# Designing a nanobody against a carp toxin-like domain

The target is the snake toxin/toxin-like domain-containing protein of Cyprinus carpio.

Target sequence: MGTLSNLLFLLLTVHSVNALKCYVCGSATTNQECNKSEQDCQAPLDTCMTTVGTLGGFTAISKTCSNSKLCTSAAAIASVDNNGNGVQVIIK

Starting nanobody, numbered sequentially along the chain: QVQLQESGGGLVQAGGSLRLSCAASGNFLSNVLTGWYRQAPGKEREFVAGILRSNTYYADSVKGRFTISRDNAKNTVYLQMNSLKPEDTAVYYCAAVDVSSRLFYWGQGTQVTVSS

Modelled complex:
């Protein structure tokens, strides 16, 4: 009884050994400020997403754990006008 | 839906002052990049000032005369405009970028007219 339970517990604890790590910040004005905190991404999150917003040369950055589908769709619909105002998504 | 509402525009003589307000519902403006643009008739819209938390940024043409600030309790961003010049005459627009939600918002605009 104890031996089987210990094996099952061991199997459950080993299956998540290599979680993706991403920087996480809600909004920051520089990468240095944004890159102060990392988190292990919980499955099924497998992608680090960076979003950059700009008003007239003044920028803000957000980083988070995400998934490849969200990052691809967000990058496809993001837009920046000719004056640099808007939002960009960077997939790493 | 977030809506940005500007107020405080009007007619003022050169050398005078006005304070513009940009209000939003909820606690939206506390964590988003917010700023002011202006557009004079026949000209392109131009950046005036921006704020994110304690960080501020100004166009060269308004530095030392205009001050941007935020009151989080009122969910409002202000533009204090001092030493106004006829060249400051424009419609002033509030704009906001929520980078975490990837959303961009414009206000409706408020007219500022500076008479000589």

All structures and binding effects described here are computed predictions, not measurements.

## 1. L33T and R53L

The first trial pairs L33T in CDR1 with R53L in CDR2, and computed binding goes down sharply. The starting design remains the incumbent, the best design so far.

In that design, binder Leu33 rests against target Thr54, Leu55, Phe58, Thr59 and Ala60, a largely nonpolar patch. Binder Arg53 hydrogen-bonds to target Ser27 and forms a salt bridge with target Glu33. The variant cannot be placed reliably. Threonine offers less nonpolar surface and leucine cannot form a salt bridge, so either replacement could be responsible.

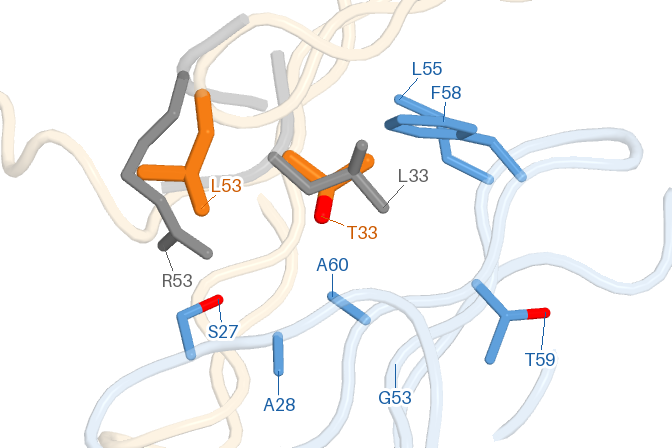
L33T and R53L near target Ser27, Leu55, Phe58 and Ala60, with old side chains gray, new ones orange and target residues blue. Here and below, any dashes link polar atoms that lie close in one sampled model; the text counts only contacts that most of the models share.

## 2. N31G and L33I

Together, N31G and L33I in CDR1 are predicted to be advantageous, and both enter the incumbent.

Binder Asn31 only grazes target Ser27, whereas Gly31 makes a backbone hydrogen bond to it, perhaps because glycine frees the loop to adjust. Ile33 covers the same patch as leucine. Binder Arg53 gives up one of its bonds to Ser27. The credit cannot be divided between the replacements.

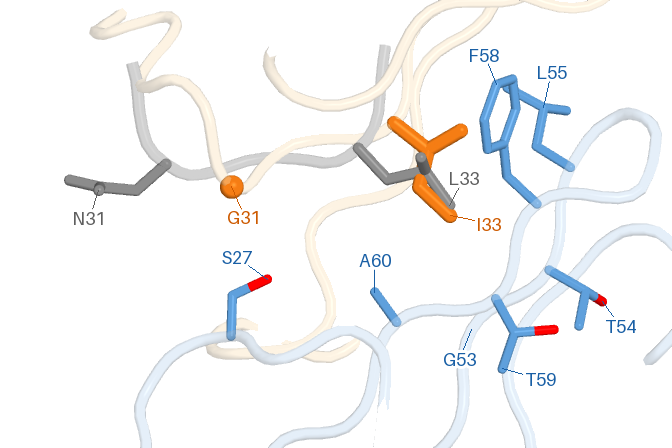
L33I and N31G beside target Ser27, Thr54, Leu55, Phe58 and Ala60.

## 3. I33A

With I33A alone, the design ranks lower, so isoleucine stays.

Of the target patch that binder Ile33 covers, alanine reaches only Phe58. Binder Arg53 also loses its salt bridge, although framework residues Tyr37 and Phe47 gain contacts. A methyl group is probably too small to fill this space.

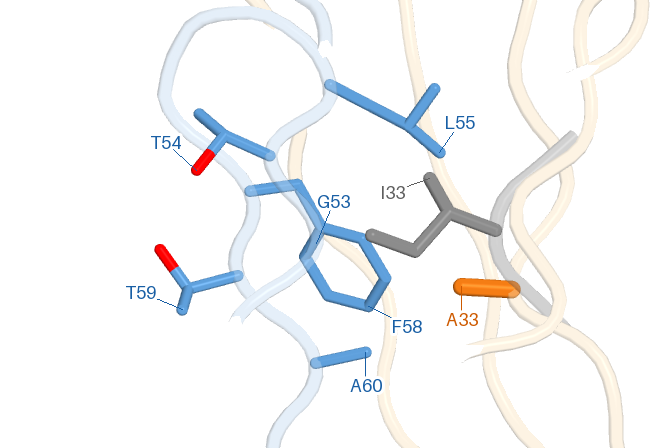
I33A with target Thr54, Leu55, Phe58, Thr59 and Ala60.

## 4. G31K

The predicted effect of G31K is negative, and the incumbent keeps glycine.

Binder Lys31 merely brushes target Ser27, as asparagine did, and the backbone hydrogen bond disappears. This single replacement suggests that the backbone's freedom matters more here than a long, charged side chain.

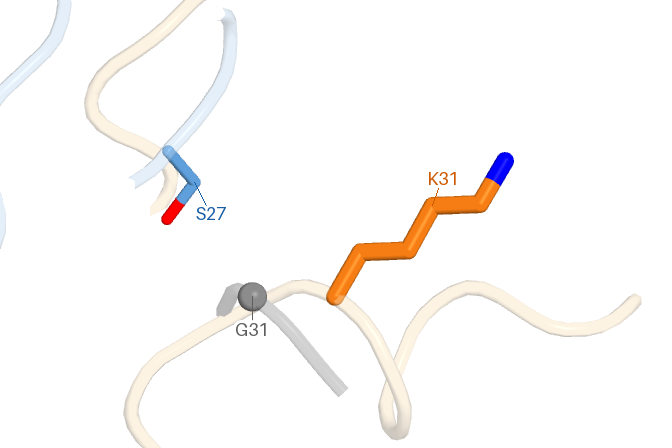
G31K next to target Ser27.

## 5. V99H

V99H, in CDR3, is predicted to be severely damaging and is set aside.

Binder Val99 nestles among target Ser27 and the strand residues Thr51, Val52, Gly53, Ala60 and Ser62. With histidine, no dependable binding arrangement emerges. The site plausibly has too little room for a larger, polar ring.

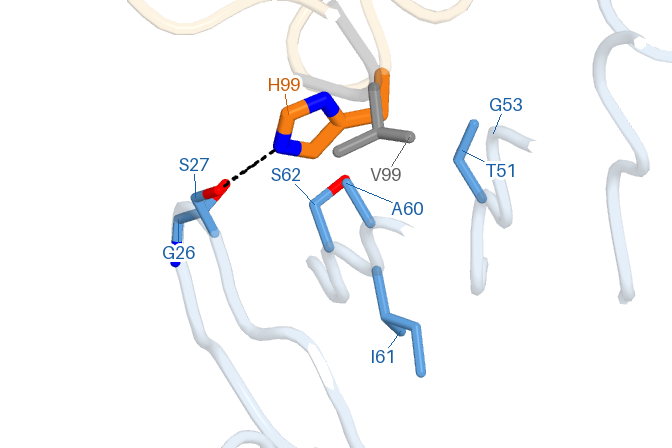
V99H among target Ser27, Thr51, Gly53, Ala60 and Ser62.

## 6. I33L and R102Q

When I33L is combined with R102Q in CDR3, computed binding goes down, and neither is kept.

Leu33 preserves the binder's contacts at that position. Binder Arg102 lies along target Met49, Thr51, Ala74 and Val87. The shorter glutamine hydrogen-bonds to Thr51 and still meets Ala74, but misses Met49 and Val87. Lost nonpolar contact may contribute, as may the disappearance of binder Arg53's salt bridge.

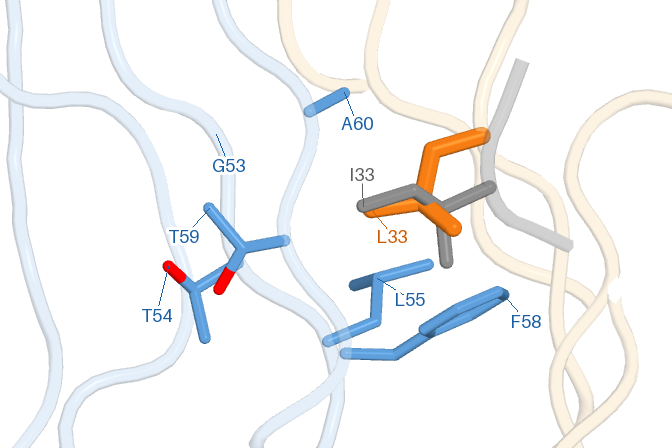
I33L against target Thr54, Leu55, Phe58, Thr59 and Ala60.

## 7. I33F and G50L

A design carrying I33F and, in CDR2, G50L ranks far lower than the incumbent.

Binder Ile33 already lies against target Phe58, and binder Gly50 lightly touches the same ring. Both replacements add bulk beside it, and the modelled complex becomes too uncertain to read. Crowding is a reasonable inference, though it could arise at either position.

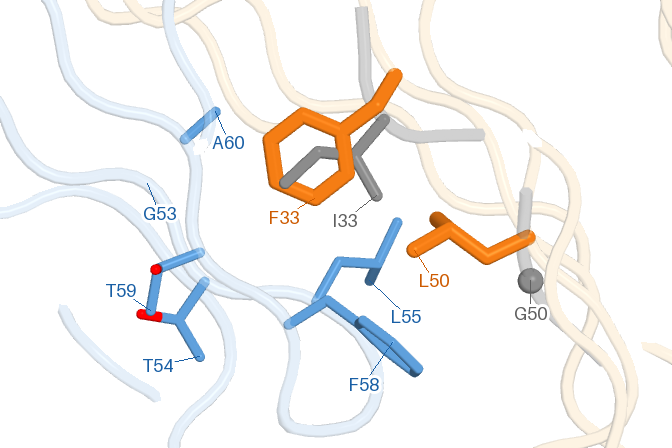
I33F and G50L near target Leu55, Phe58 and Ala60.

## 8. G35V and G50K

For G35V in CDR1 together with G50K, the predicted effect is strongly negative. Both glycines stay.

In the incumbent, binder Gly35 just reaches target Leu55, as Gly50 does target Phe58. The variant has no trustworthy placement. These glycines may leave room for the target's large side chains, so a position with little contact is not necessarily free to grow.

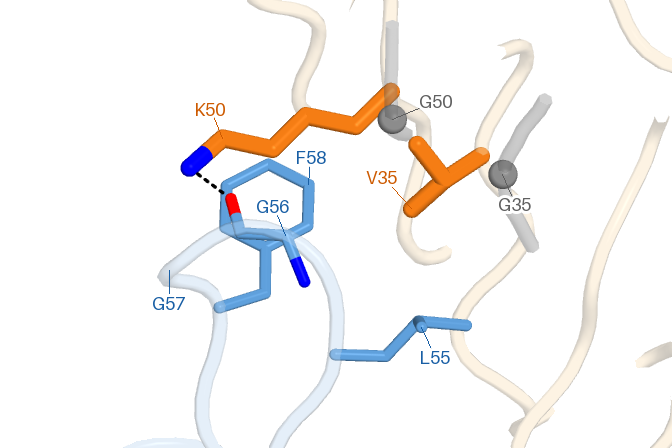
G50K and G35V near target Leu55, Gly56, Gly57 and Phe58.

## 9. I33L and N55G

I33L returns alongside N55G in CDR2, and computed binding falls steeply. The incumbent stands.

Binder Asn55 leans on target Phe58, while glycine holds no lasting contact. Binder Leu33 keeps most of its patch but loses target Ala60. Less cover around Phe58 or a looser CDR2 might explain the drop, but N55G is not tested alone.

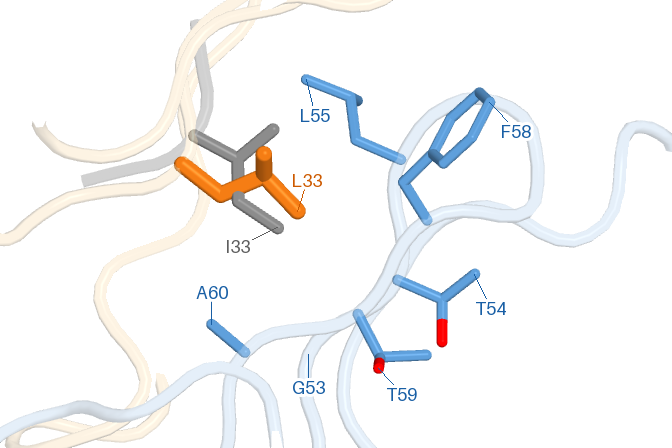
I33L beside target Thr54, Leu55, Phe58, Thr59 and Ala60.

## 10. T34L and S100V

With T34L in CDR1 and S100V in CDR3, the design ranks higher and becomes the incumbent.

Binder Ser100 only skims target Gly26 and Ser62, whereas valine settles against Gly26. A glycine leaves its backbone exposed, which may suit a small nonpolar partner. Binder position 34 hardly meets target Leu55 before or after, so the contacts do not reveal what leucine contributes.

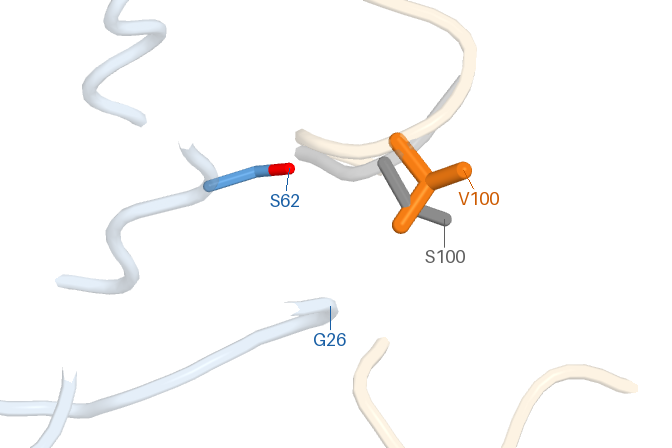
S100V with target Gly26 and Ser62.

## 11. I33Y and R102E

The pair I33Y and R102E is predicted to be highly damaging, and the incumbent is unchanged.

No credible complex is obtained. Tyrosine may overfill the space that binder Ile33 occupies, as phenylalanine might have. Glutamate shortens binder residue 102 and reverses its charge beside target Met49, Thr51 and Ala74, none of which offers a positive partner. The two effects cannot be separated.

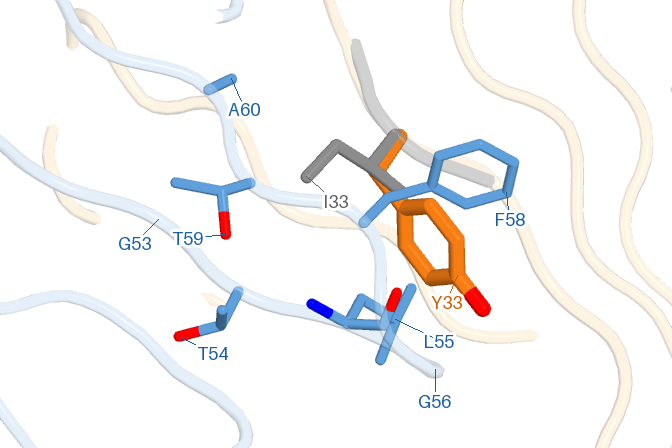
I33Y laid onto the earlier design's pose, with target Thr54, Leu55, Phe58 and Ala60.

## 12. G31S and R102Y

Making G31S and R102Y together sends computed binding far down, so neither carries forward.

Binder Tyr102 keeps arginine's partners and adds target Ile77, Ala78 and Val87. Binder Ser31 lacks glycine's backbone bond to target Ser27, although neighboring Ser30 forms one. Meanwhile, binder Val99 loses target Val52, and binder Val100 loses target Gly26. Wider contact at one position may come at the cost of how the rest of CDR3 sits.

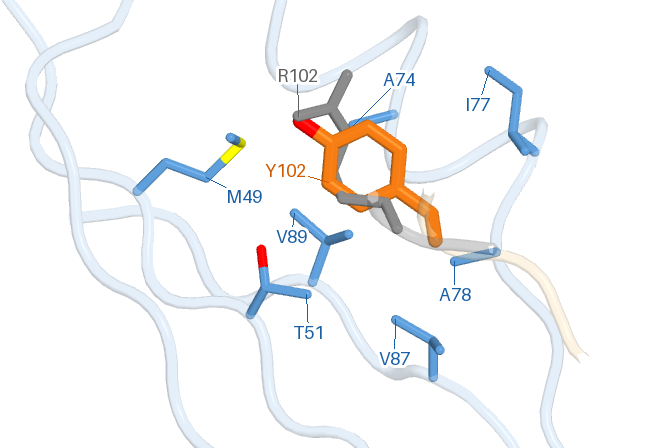
R102Y among target Met49, Thr51, Ala74, Ile77, Ala78 and Val87.

## 13. V97I

V97I, in CDR3, ranks much lower, and valine is retained.

Binder Val97 sits on target Gly53 and Leu55, and isoleucine extends to Thr54 and Gly86 as well. However, binder Ile33 loses target Thr54, and binder Val99 loses target Val52. The extra carbon may displace its neighbors in an already snug region.

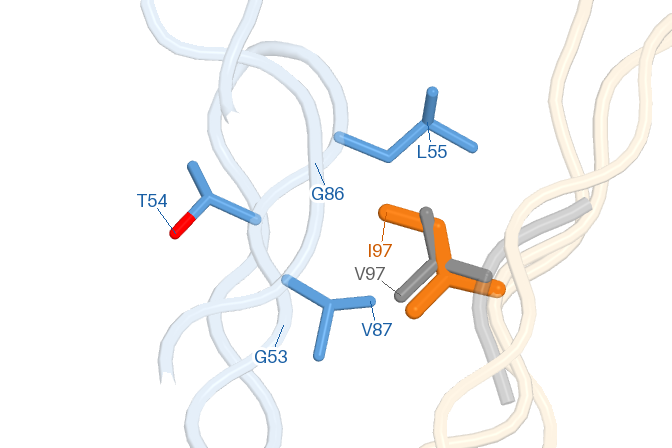
V97I with target Gly53, Thr54, Leu55 and Gly86.

## 14. V99I

V99I also has a large negative predicted effect and is dropped.

Binder Ile99 holds target Ala60 and Ser62 and gains Ile61, but leaves Thr51 and Val52. The binder also loses the Gly31 hydrogen bond and the Val100 contact with target Gly26. Since nonpolar isoleucine and polar histidine both fare poorly, size is the likely constraint.

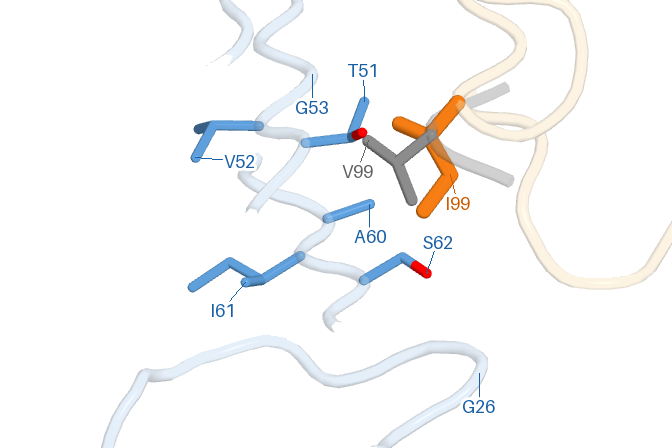
V99I near target Thr51, Val52, Ala60, Ile61 and Ser62.

## 15. I33L and F104Y

Combining I33L with F104Y in CDR3 is predicted to be very damaging, and the incumbent holds.

Leu33 again covers the usual patch. Binder Phe104 contacts target Leu55, Asn85 and Gly86, but tyrosine keeps only Gly86, and other CDR3 contacts are lost too. The added hydroxyl may push the ring away from Leu55, although a contribution from I33L cannot be excluded.

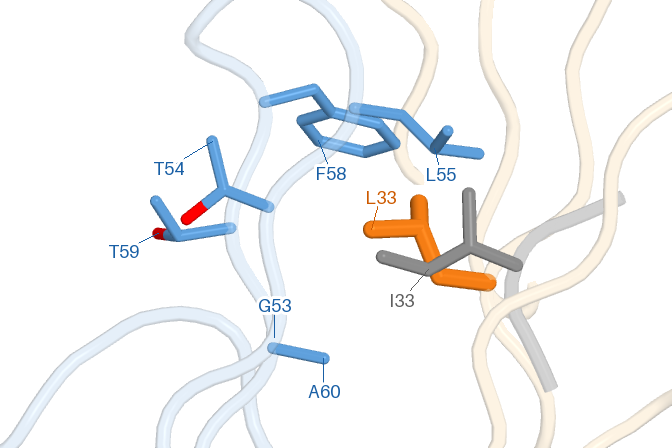
I33L facing target Thr54, Leu55, Phe58, Thr59 and Ala60.

## 16. Y57K

With Y57K in CDR2, computed binding goes up, and the replacement joins the incumbent.

Binder Tyr57 touches target Phe58, while lysine reaches both Phe58 and target Gly57. Its flexible hydrocarbon stem may follow this turn better than a rigid ring does. No salt bridge appears, so the contacts give no evidence that charge is the reason.

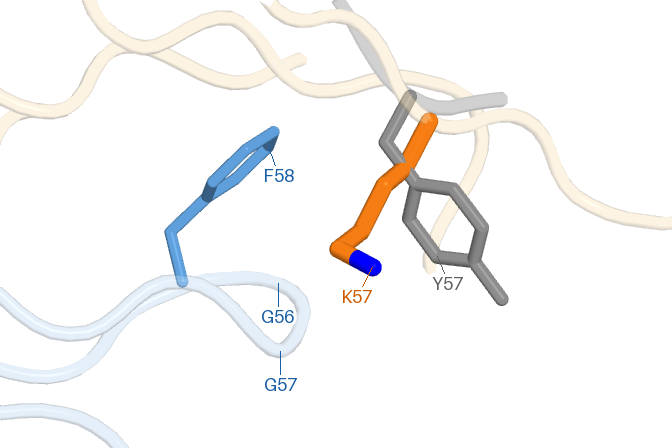
Y57K beside target Gly56, Gly57 and Phe58.

## The best design and what the target wants

The best design carries N31G, L33I, T34L, Y57K and S100V. It ranks far higher than the start, with moderate confidence in its predicted interface.

Final sequence: QVQLQESGGGLVQAGGSLRLSCAASGNFLSGVILGWYRQAPGKEREFVAGILRSNTKYADSVKGRFTISRDNAKNTVYLQMNSLKPEDTAVYYCAAVDVVSRLFYWGQGTQVTVSS

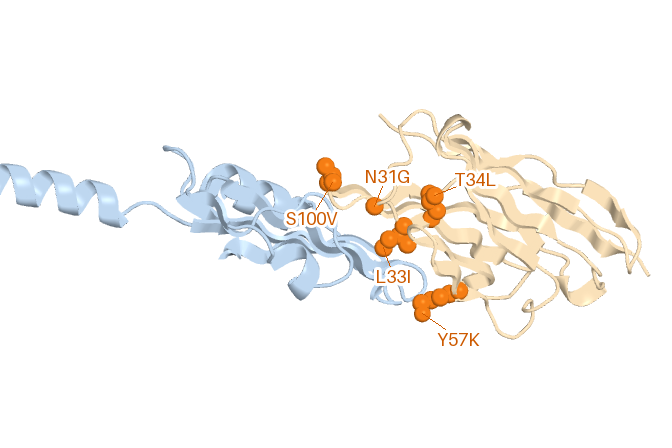
The whole final complex, with the target pale blue, the binder pale orange and side chains that differ from the start as orange spheres.

The predictions favor a close fit around the target's strands from Thr51 to Ser62, especially Leu55 and Phe58. On the binder, this calls for a medium-sized aliphatic residue such as Ile33, compact valines at 97 and 99, and a nonpolar ring at 104. Lys57 is preferred to tyrosine beside Phe58, where Leu52 and Asn55 also lie. Framework Tyr37, never varied, touches target Leu55 and hydrogen-bonds to target Gly56 and Asn85.

Around this core, the favored binder has Gly31 bonding to target Ser27, Arg53 pairing with target Glu33, Val100 against target Gly26, and Arg102's long side chain across target Met49 and Thr51. Support for Val100, Leu34 and both arginines comes only from paired replacements.

The predictions argue against shrinking binder position 33 to alanine, placing lysine at 31, or enlarging 97 or 99. Less conclusively, they disfavor aromatic rings at 33, side chains at 35 and 50, glycine at 55 and tyrosine at 104. On this target, added contacts appear to be of little use when they unseat those already in place.